# Exploring a minibinder's interface with an inorganic diphosphatase

The target, an inorganic diphosphatase from Acuticoccus: MIPLDQIPLGDNPPGEINLFVTAPAEGEPLALRIDETSGALTVTHLFQSAMRYPGNCGVVPHTAVEDGMPLQAMMVGTHRLAPGTIVAVRPVGVLYVTGEVEEITLLTVPLSRLTPRYDRVASYTDLPAAELRQIAHFFCHYREVEEHGRPRTSGWGDVSEAHRTLQEAAARARRPADARS

The starting design, a 66-residue minibinder with three helices: MNLVELLDIVWPIKDVLRRAGDEELWREFKKLIKEIVHADPEEQEKILDEMFELVRREARQRRRRQ

Co-folded model of the target and the binder:
Amino acid sequence: MIPLDQIPLGDNPPGEINLFVTAPAEGEPLALRIDETSGALTVTHLFQSAMRYPGNCGVVPHTAVEDGMPLQAMMVGTHRLAPGTIVAVRPVGVLYVTGEVEEITLLTVPLSRLTPRYDRVASYTDLPAAELRQIAHFFCHYREVEEHGRPRTSGWGDVSEAHRTLQEAAARARRPADARS
Amino acid sequence: MNLVELLDIVWPIKDVLRRAGDEELWREFKKLIKEIVHADPEEQEKILDEMFELVRREARQRRRRQ
Repeated sequence: MIPLDQIPLGDNPPGEINLFVTAPAEGEPLALRIDETSGALTVTHLFQSAMRYPGNCGVVPHTAVEDGMPLQAMMVGTHRLAPGTIVAVRPVGVLYVTGEVEEITLLTVPLSRLTPRYDRVASYTDLPAAELRQIAHFFCHYREVEEHGRPRTSGWGDVSEAHRTLQEAAARARRPADARS
Repeated sequence: MNLVELLDIVWPIKDVLRRAGDEELWREFKKLIKEIVHADPEEQEKILDEMFELVRREARQRRRRQ
């Protein structure tokens, strides 16, 4: 297994970055839970057939959000990429999900050299509104297994916010004690 | 364990520790997250054991409050 730190952030960040795919387009989300009595890790349902990943999802190498996890991103498109695939992408927006846990997901498209299909997409607003609603709905709900949770809300940021989010996450990924040069 | 599997396990642990509201446990957990994403497989298993120990510690503390 290649450690995440051996995969570069991208050839030209923030506009051209790498996505390390963890969840293929149209895959079913895995729902794991800690049993509150024993502390054991359990599978709370085998599959949630009503929800599938709306695109290829994963993380951006050399980034960290506030909780230390790598910055999550999704590449638009339904061509399934195997987990562990590294694909070059261009950010076009950012999705903020607000609730008990804050979650940030970059919205990206493949680079033009991979496919010209998204050359007319400069911003997430250039994608169909129905697709944006589907994406937002998925990220508001996919980690919820029990139905007693509080409502989550979402909002979109533009390319400038996506770039700033990426740059802040890249800066955070350097350990504070070890970041001095 | 591959990186995909590792991240799938870390998320539920994060959910438990974040909801617990114990800032000391949360700080310890965030430190472990930063270490595990860069660790080799043997270190990943050791760090994961430490993460599960935080969950067990939270469960013991919760039982004492009840």

The site on the target combined hydrophobic strand residues, including Phe20, Leu32, Ile34 and Leu41, with a loop running from Glu66 to Pro70. That loop offered two acidic side chains followed by Gly68, Met69 and Pro70, while the target's Val101 and Arg143 lay in other loops.

All structures and outcomes here were computed, and no affinity was measured. Each variant carried substitutions in the binder and was compared with the baseline, the best design up to that point.

## 1. Pro41 to Leu

Changing Pro41 to Leu left predicted affinity about the same. Neither side chain made a consistent contact with the target from this spot in helix 3, which probably explains the indifference. The starting design remained the baseline.

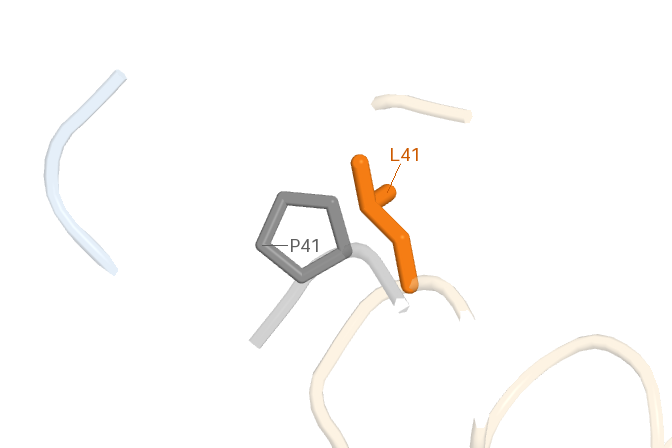
Pro41 to Leu, with the old side chain in gray and the new one in orange; target residues, blue in these close-ups, are too distant to appear. Throughout, dashed lines are the polar contacts of just the one model drawn; the text goes by what most predictions agree on, which may be fewer bonds.

## 2. Arg18 to Pro

The substitution of Arg18 to Pro was predicted to impair binding. The arginine had reached from helix 1 to the target's Val101, whereas the variant could not be placed reliably. Proline lacks both that reach and the backbone NH that a helix needs for hydrogen bonding, so it may have disturbed the helix too.

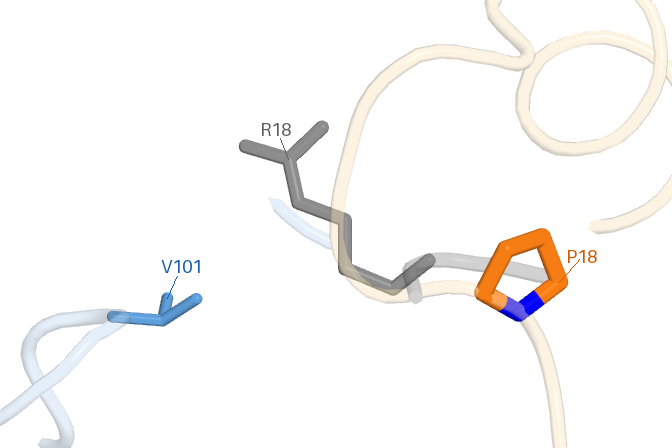
Arg18 to Pro beside the target's Val101.

## 3. Ile9 to Glu and Arg18 to Gly

With Ile9 to Glu and Arg18 to Gly, predicted affinity fell sharply, and no dependable binding arrangement emerged. These helix 1 residues had rested against the target's Leu41 and Val101, respectively. Glutamate plausibly brought charge to a greasy patch, while glycine removed a side chain and tends to loosen helices. Their separate contributions were unresolved.

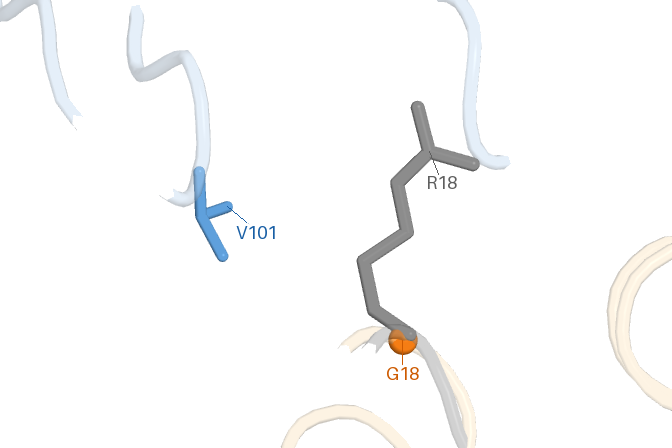
Arg18 to Gly near the target's Val101, with the variant overlaid on the baseline's pose.

## 4. Ile13 to Gln and Ile33 to Arg

Combining Ile13 to Gln with Ile33 to Arg was predicted to destabilize the complex severely. Ile13 in helix 1 had only grazed the target's Ile34, while Ile33 in helix 2 had lain against the target's Gly68 and Met69. The variant's placement was uncertain. Either polar replacement could have spoiled hydrophobic packing, at the interface or within the binder.

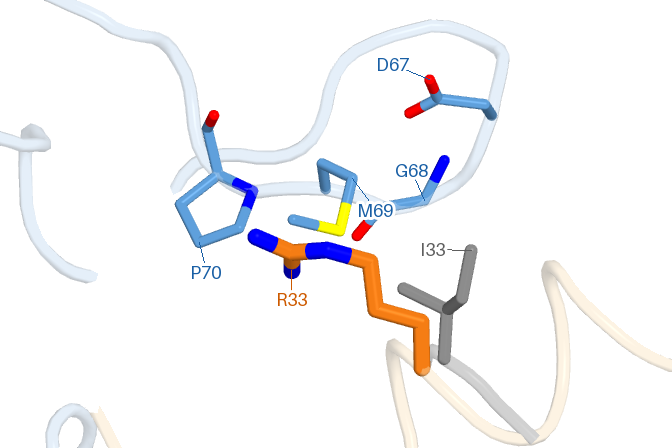
Ile33 to Arg by target residues Asp67 to Pro70, with the variant overlaid on the baseline's pose.

## 5. Lys14 to Arg

Changing Lys14 to Arg was predicted to improve binding. From helix 1, the lysine had packed against the target's Asp67 and formed a salt bridge with it. Arginine kept both interactions and added a hydrogen bond to the backbone of the target's Glu102. Its broad guanidinium group offers hydrogen bonds in several directions, which probably let it engage both loops. This variant became the baseline.

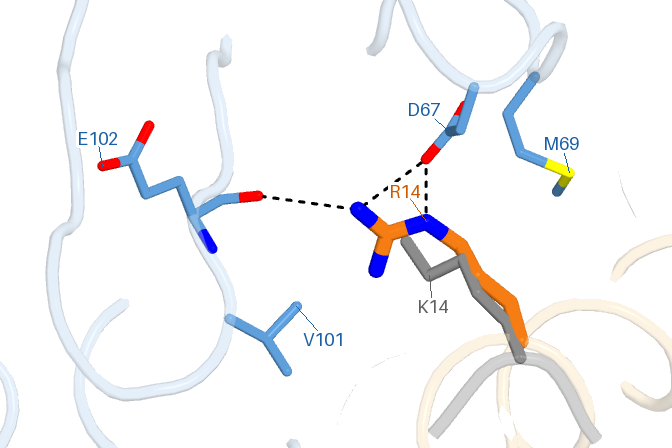
Lys14 to Arg among the target's Asp67, Met69, Val101 and Glu102.

## 6. Lys30 to Val

Predicted affinity fell with Lys30 to Val. Both side chains touched the target's Asp67 from helix 2, so the contacts did not explain the decline. Losing a positive charge beside the acidic loop may have mattered, as may valine's weaker preference for helices.

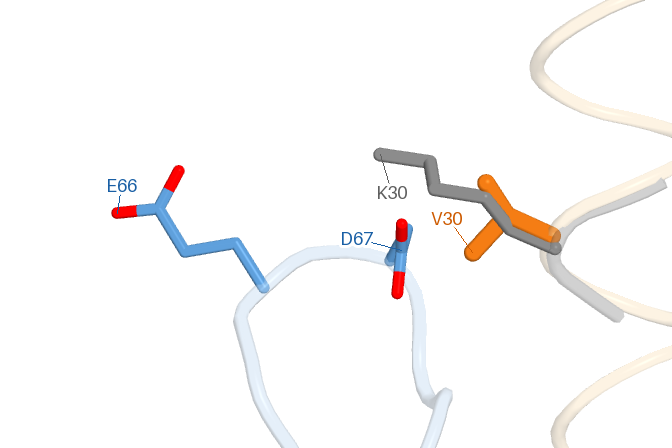
Lys30 to Val next to the target's Glu66 and Asp67.

## 7. Val4 to Leu

The substitution of Val4 to Leu was predicted to destabilize the complex. At the start of helix 1, leucine retained valine's contacts with the target's Phe20, Thr22 and Pro83, and also reached the target's Met1. Elsewhere, however, the binder's His38 lost a hydrogen bond to the target's Asp5. Accommodating leucine's forked tip may have nudged the binder out of position.

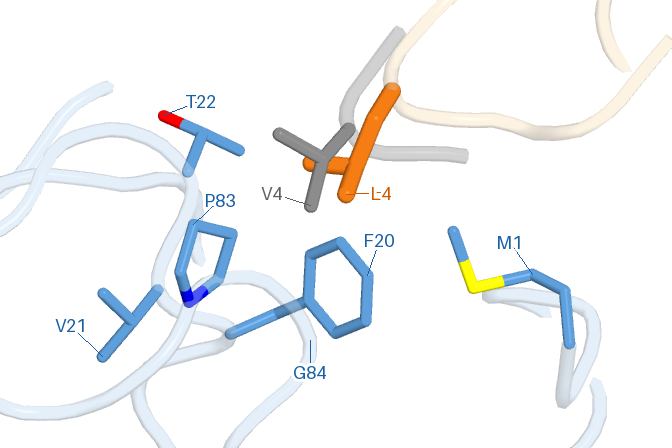
Val4 to Leu near the target's Met1, Phe20, Thr22 and Pro83.

## 8. Trp11 to Ala

Changing Trp11 to Ala lowered predicted affinity. The indole on helix 1 had packed against the target's Met69, Gln72 and Arg143 and hydrogen-bonded to Gln72; alanine maintained none of this. The binder's Arg14 also lost its bond to the target's Glu102 backbone and approached the like-charged Arg143. New contacts, including a salt bridge from the binder's Arg18 to the target's Asp67, apparently could not replace the large ring.

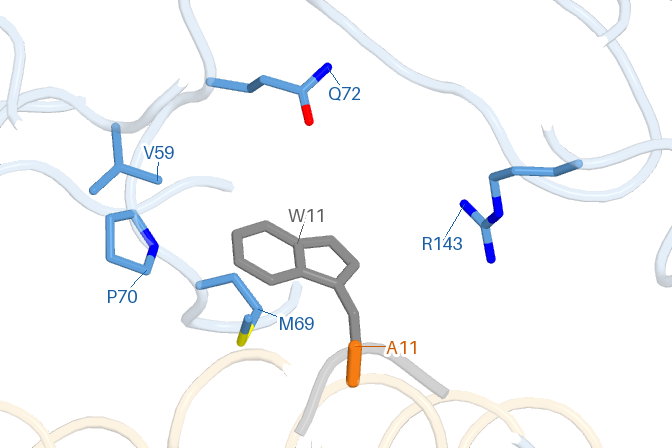
Trp11 to Ala among the target's Val59, Met69, Pro70, Gln72 and Arg143.

## 9. Asn2 to Ile and Val55 to Leu

Together, Asn2 to Ile and Val55 to Leu were predicted to impair binding. Position 2, in the binder's opening loop, lost its contact with the target's Met1. Position 55 in helix 3 switched from the target's Gly39 to Ile34, and the binder's Arg62 gained packing against the target's Glu36. Added hydrophobic bulk brought no net benefit, though neither substitution could be blamed individually.

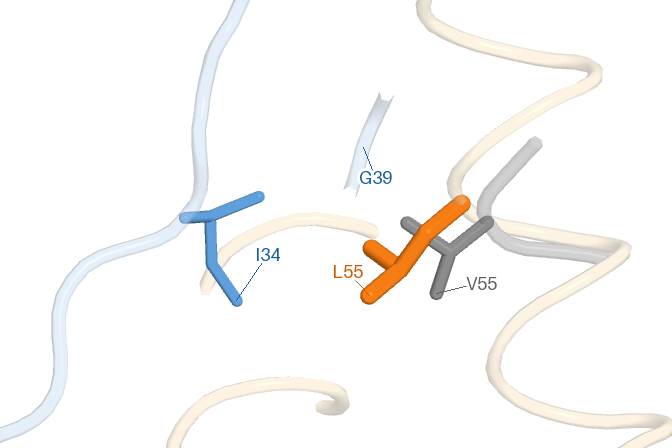
Val55 to Leu beside the target's Ile34 and Gly39.

## 10. Val4 to Lys

Predicted affinity was essentially unchanged by Val4 to Lys, and the baseline stayed. Lysine gave up the target's Phe20 and Pro83, kept Thr22 and reached Ala23. Meanwhile, the binder's Leu3, Leu7 and Pro12 gained contacts with the target's Thr22, Met69 and Arg33, respectively. These may have offset the losses, with the flexible lysine finding room more easily than leucine had.

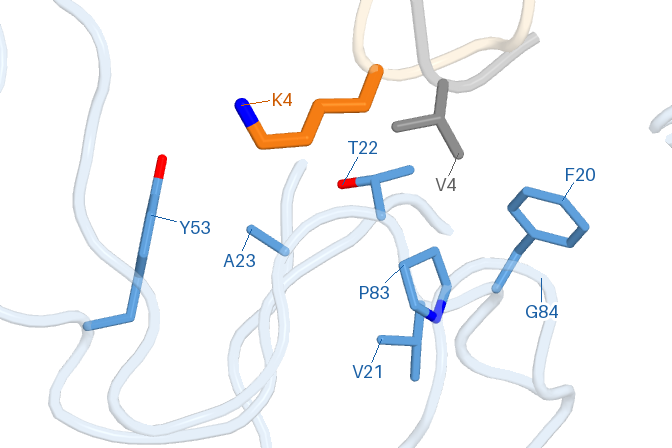
Val4 to Lys near the target's Phe20, Thr22, Ala23 and Pro83.

## 11. Met1 to Trp

At the binder's N-terminus, Met1 to Trp was predicted to destabilize the complex. The methionine had only brushed the target's own Met1, and tryptophan found no lasting partner. So small a contact change offered little explanation for the result.

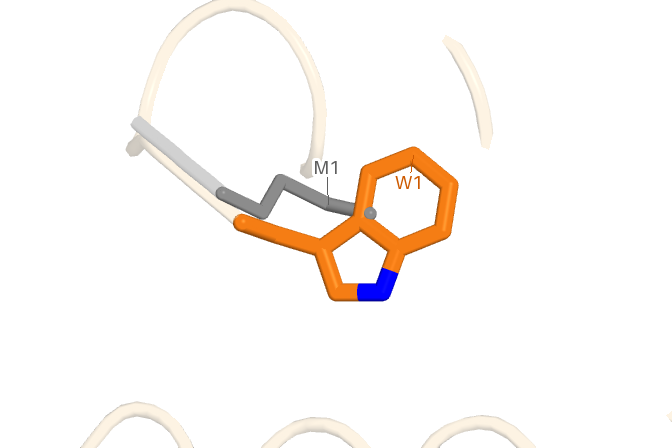
Met1 to Trp, with no target residue near enough to show.

## 12. Lys30 to Val and Lys34 to Arg

Pairing Lys30 to Val with Lys34 to Arg reduced predicted affinity. In helix 2, valine again preserved the contact with the target's Asp67. Lys34 had no consistent partner in this baseline, and arginine merely skimmed the target's Glu66 and Gly68. Since Lys30 to Val had been unfavorable alone, the simplest reading was that arginine failed to rescue it.

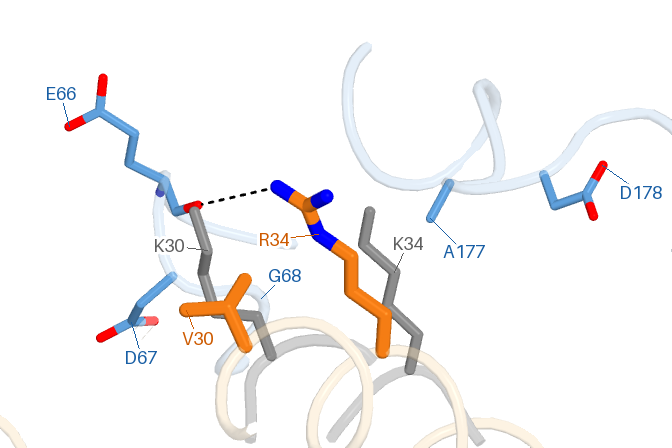
Lys30 to Val and Lys34 to Arg near the target's Glu66, Asp67 and Gly68.

## 13. Ile13 to Phe

Changing Ile13 to Phe was predicted to impair binding greatly, leaving no trustworthy pose. Isoleucine's faint contact with the target's Ile34 hardly accounted for this. Phenylalanine is also hydrophobic, so shape may have been the problem: its rigid ring might have crowded the interface or the binder's own helices.

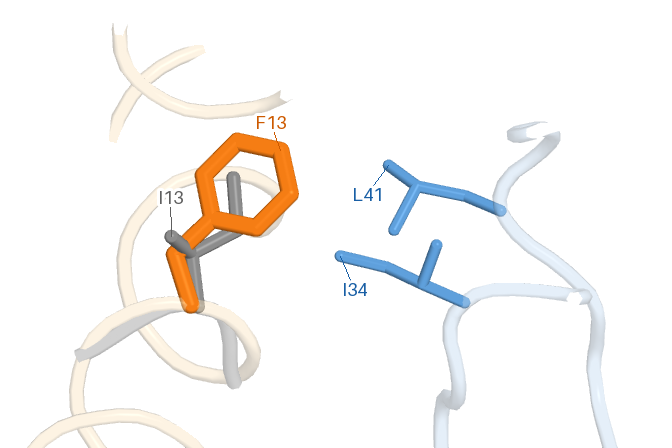
Ile13 to Phe beside the target's Ile34 and Leu41.

## 14. Leu3 to Phe and Lys30 to Asp

The combination of Leu3 to Phe and Lys30 to Asp left predicted affinity roughly level, but the binder adopted a different pose. In helix 1, Leu3 had contacted the target's Met1, Leu4 and Phe20; phenylalanine instead met its Leu9, Pro13, Pro14, Gln167 and Ala170.

The binder's Asp30 left the target's Asp67 and formed a salt bridge with Arg172, while sitting near the like-charged Glu66. The result therefore said little about either substitution in the original pose, and neither was kept.

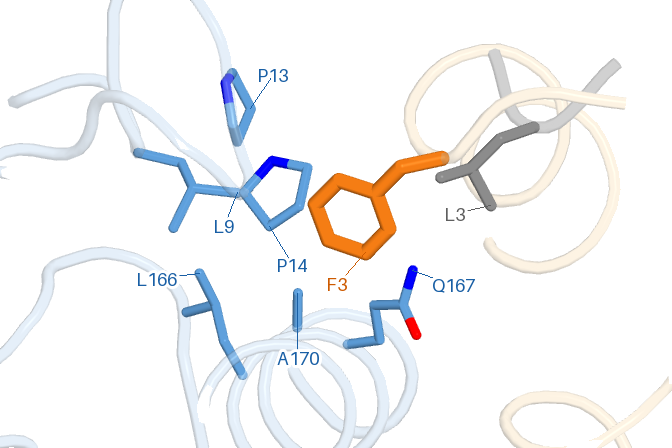
Leu3 to Phe near the target's Leu9, Pro13, Pro14, Gln167 and Ala170, with the old binder overlaid on the new pose.

## 15. Val10 to Phe

Predicted affinity dropped with Val10 to Phe. Both residues packed against the target's Met69 from helix 1. The binder's Arg19 gained packing and a hydrogen bond with the target's His148, but its Leu3 lost the target's Met1, and its Arg14 drew near the target's positive Arg143. The larger ring may have shifted the helix unfavorably.

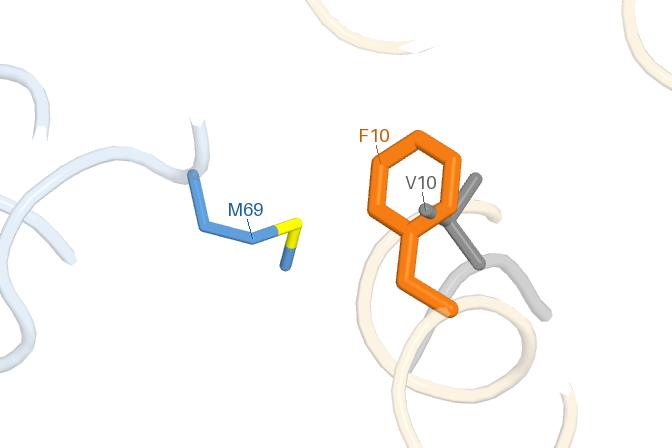
Val10 to Phe against the target's Met69.

## 16. Val37 to Met and Phe52 to Leu

Introducing Val37 to Met and Phe52 to Leu was predicted to stabilize the complex. In this baseline, Val37 in helix 2 had only light contact with the target's Pro3, Leu4 and Asp5. Methionine settled against the target's Met69 and Pro70, and the binder's Leu7 also gained Pro70.

In helix 3, position 52 traded packing on the target's Leu41 for glancing contacts with Ile34 and Gly39. Methionine's long, flexible side chain plausibly suited the loop's nonpolar surface, but neither substitution was tested alone. Both entered the baseline.

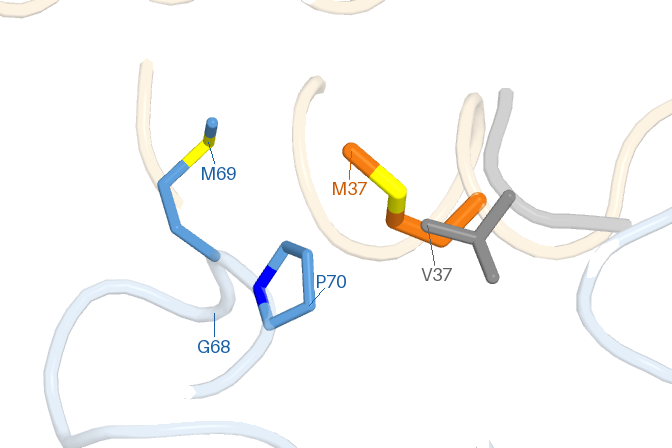
Val37 to Met beside the target's Gly68, Met69 and Pro70.

## 17. Val16 to Gln

Predicted affinity rose with Val16 to Gln. Valine in helix 1 had made no consistent contact in this baseline. Glutamine packed against the target's Arg33 and hydrogen-bonded to the backbone of its Ile34, suggesting that a longer side chain with an amide tip suited this strand.

The binder's Pro12 also gained the target's Leu41, and its Arg56 bonded to the target's Glu36 backbone. The binder's Val55 moved from Ile34 to Glu36, while its Arg19 lost Val101. The substitution was kept.

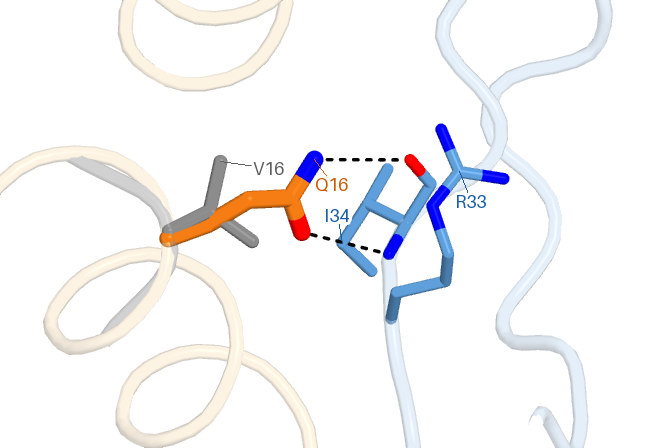
Val16 to Gln alongside the target's Arg33 and Ile34.

## What this target wants from a binder

The best design carried Lys14 to Arg, Val16 to Gln, Val37 to Met and Phe52 to Leu. Its interface was confidently modelled, and its predicted binding was far better than the starting design's.

The final sequence: MNLVELLDIVWPIRDQLRRAGDEELWREFKKLIKEIMHADPEEQEKILDEMLELVRREARQRRRRQ

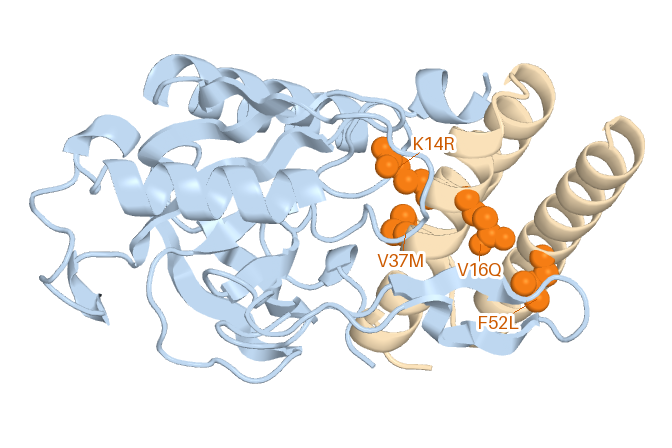
The final complex, with the target in pale blue, the binder in pale orange and the substituted side chains as orange spheres.

The predictions favored well-fitted nonpolar packing around the target's Met69 and Pro70, supplied by the binder's Leu7, Val10, Trp11, Ile33 and Met37. Position 11 suited a large aromatic, position 10 a compact side chain, and position 37 a flexible methionine, at least alongside Leu52. The binder's Leu3 and Val4 covered the target's Phe20, while Pro12 and Ile13 met the strands carrying Leu32, Ile34 and Leu41.

Around this packing, the predictions favored long polar side chains able to reach the target's backbone: Arg14 to Glu102 and Gln16 to Ile34. Positive charge at binder positions 14 and 30 complemented the target's Asp67 and Glu66. The final model also paired the binder's Asp15, Arg19 and Arg63 with the target's Arg143, Glu100 and Glu36, respectively, though these salt bridges went untested.

The predictions disfavored aromatic bulk at binder positions 1, 10 and 13, leucine at 4, alanine at 11, proline at 18 and valine at 30. Polar replacements for the isoleucines at 9, 13 and 33 also looked risky, although they were tried only in paired substitutions.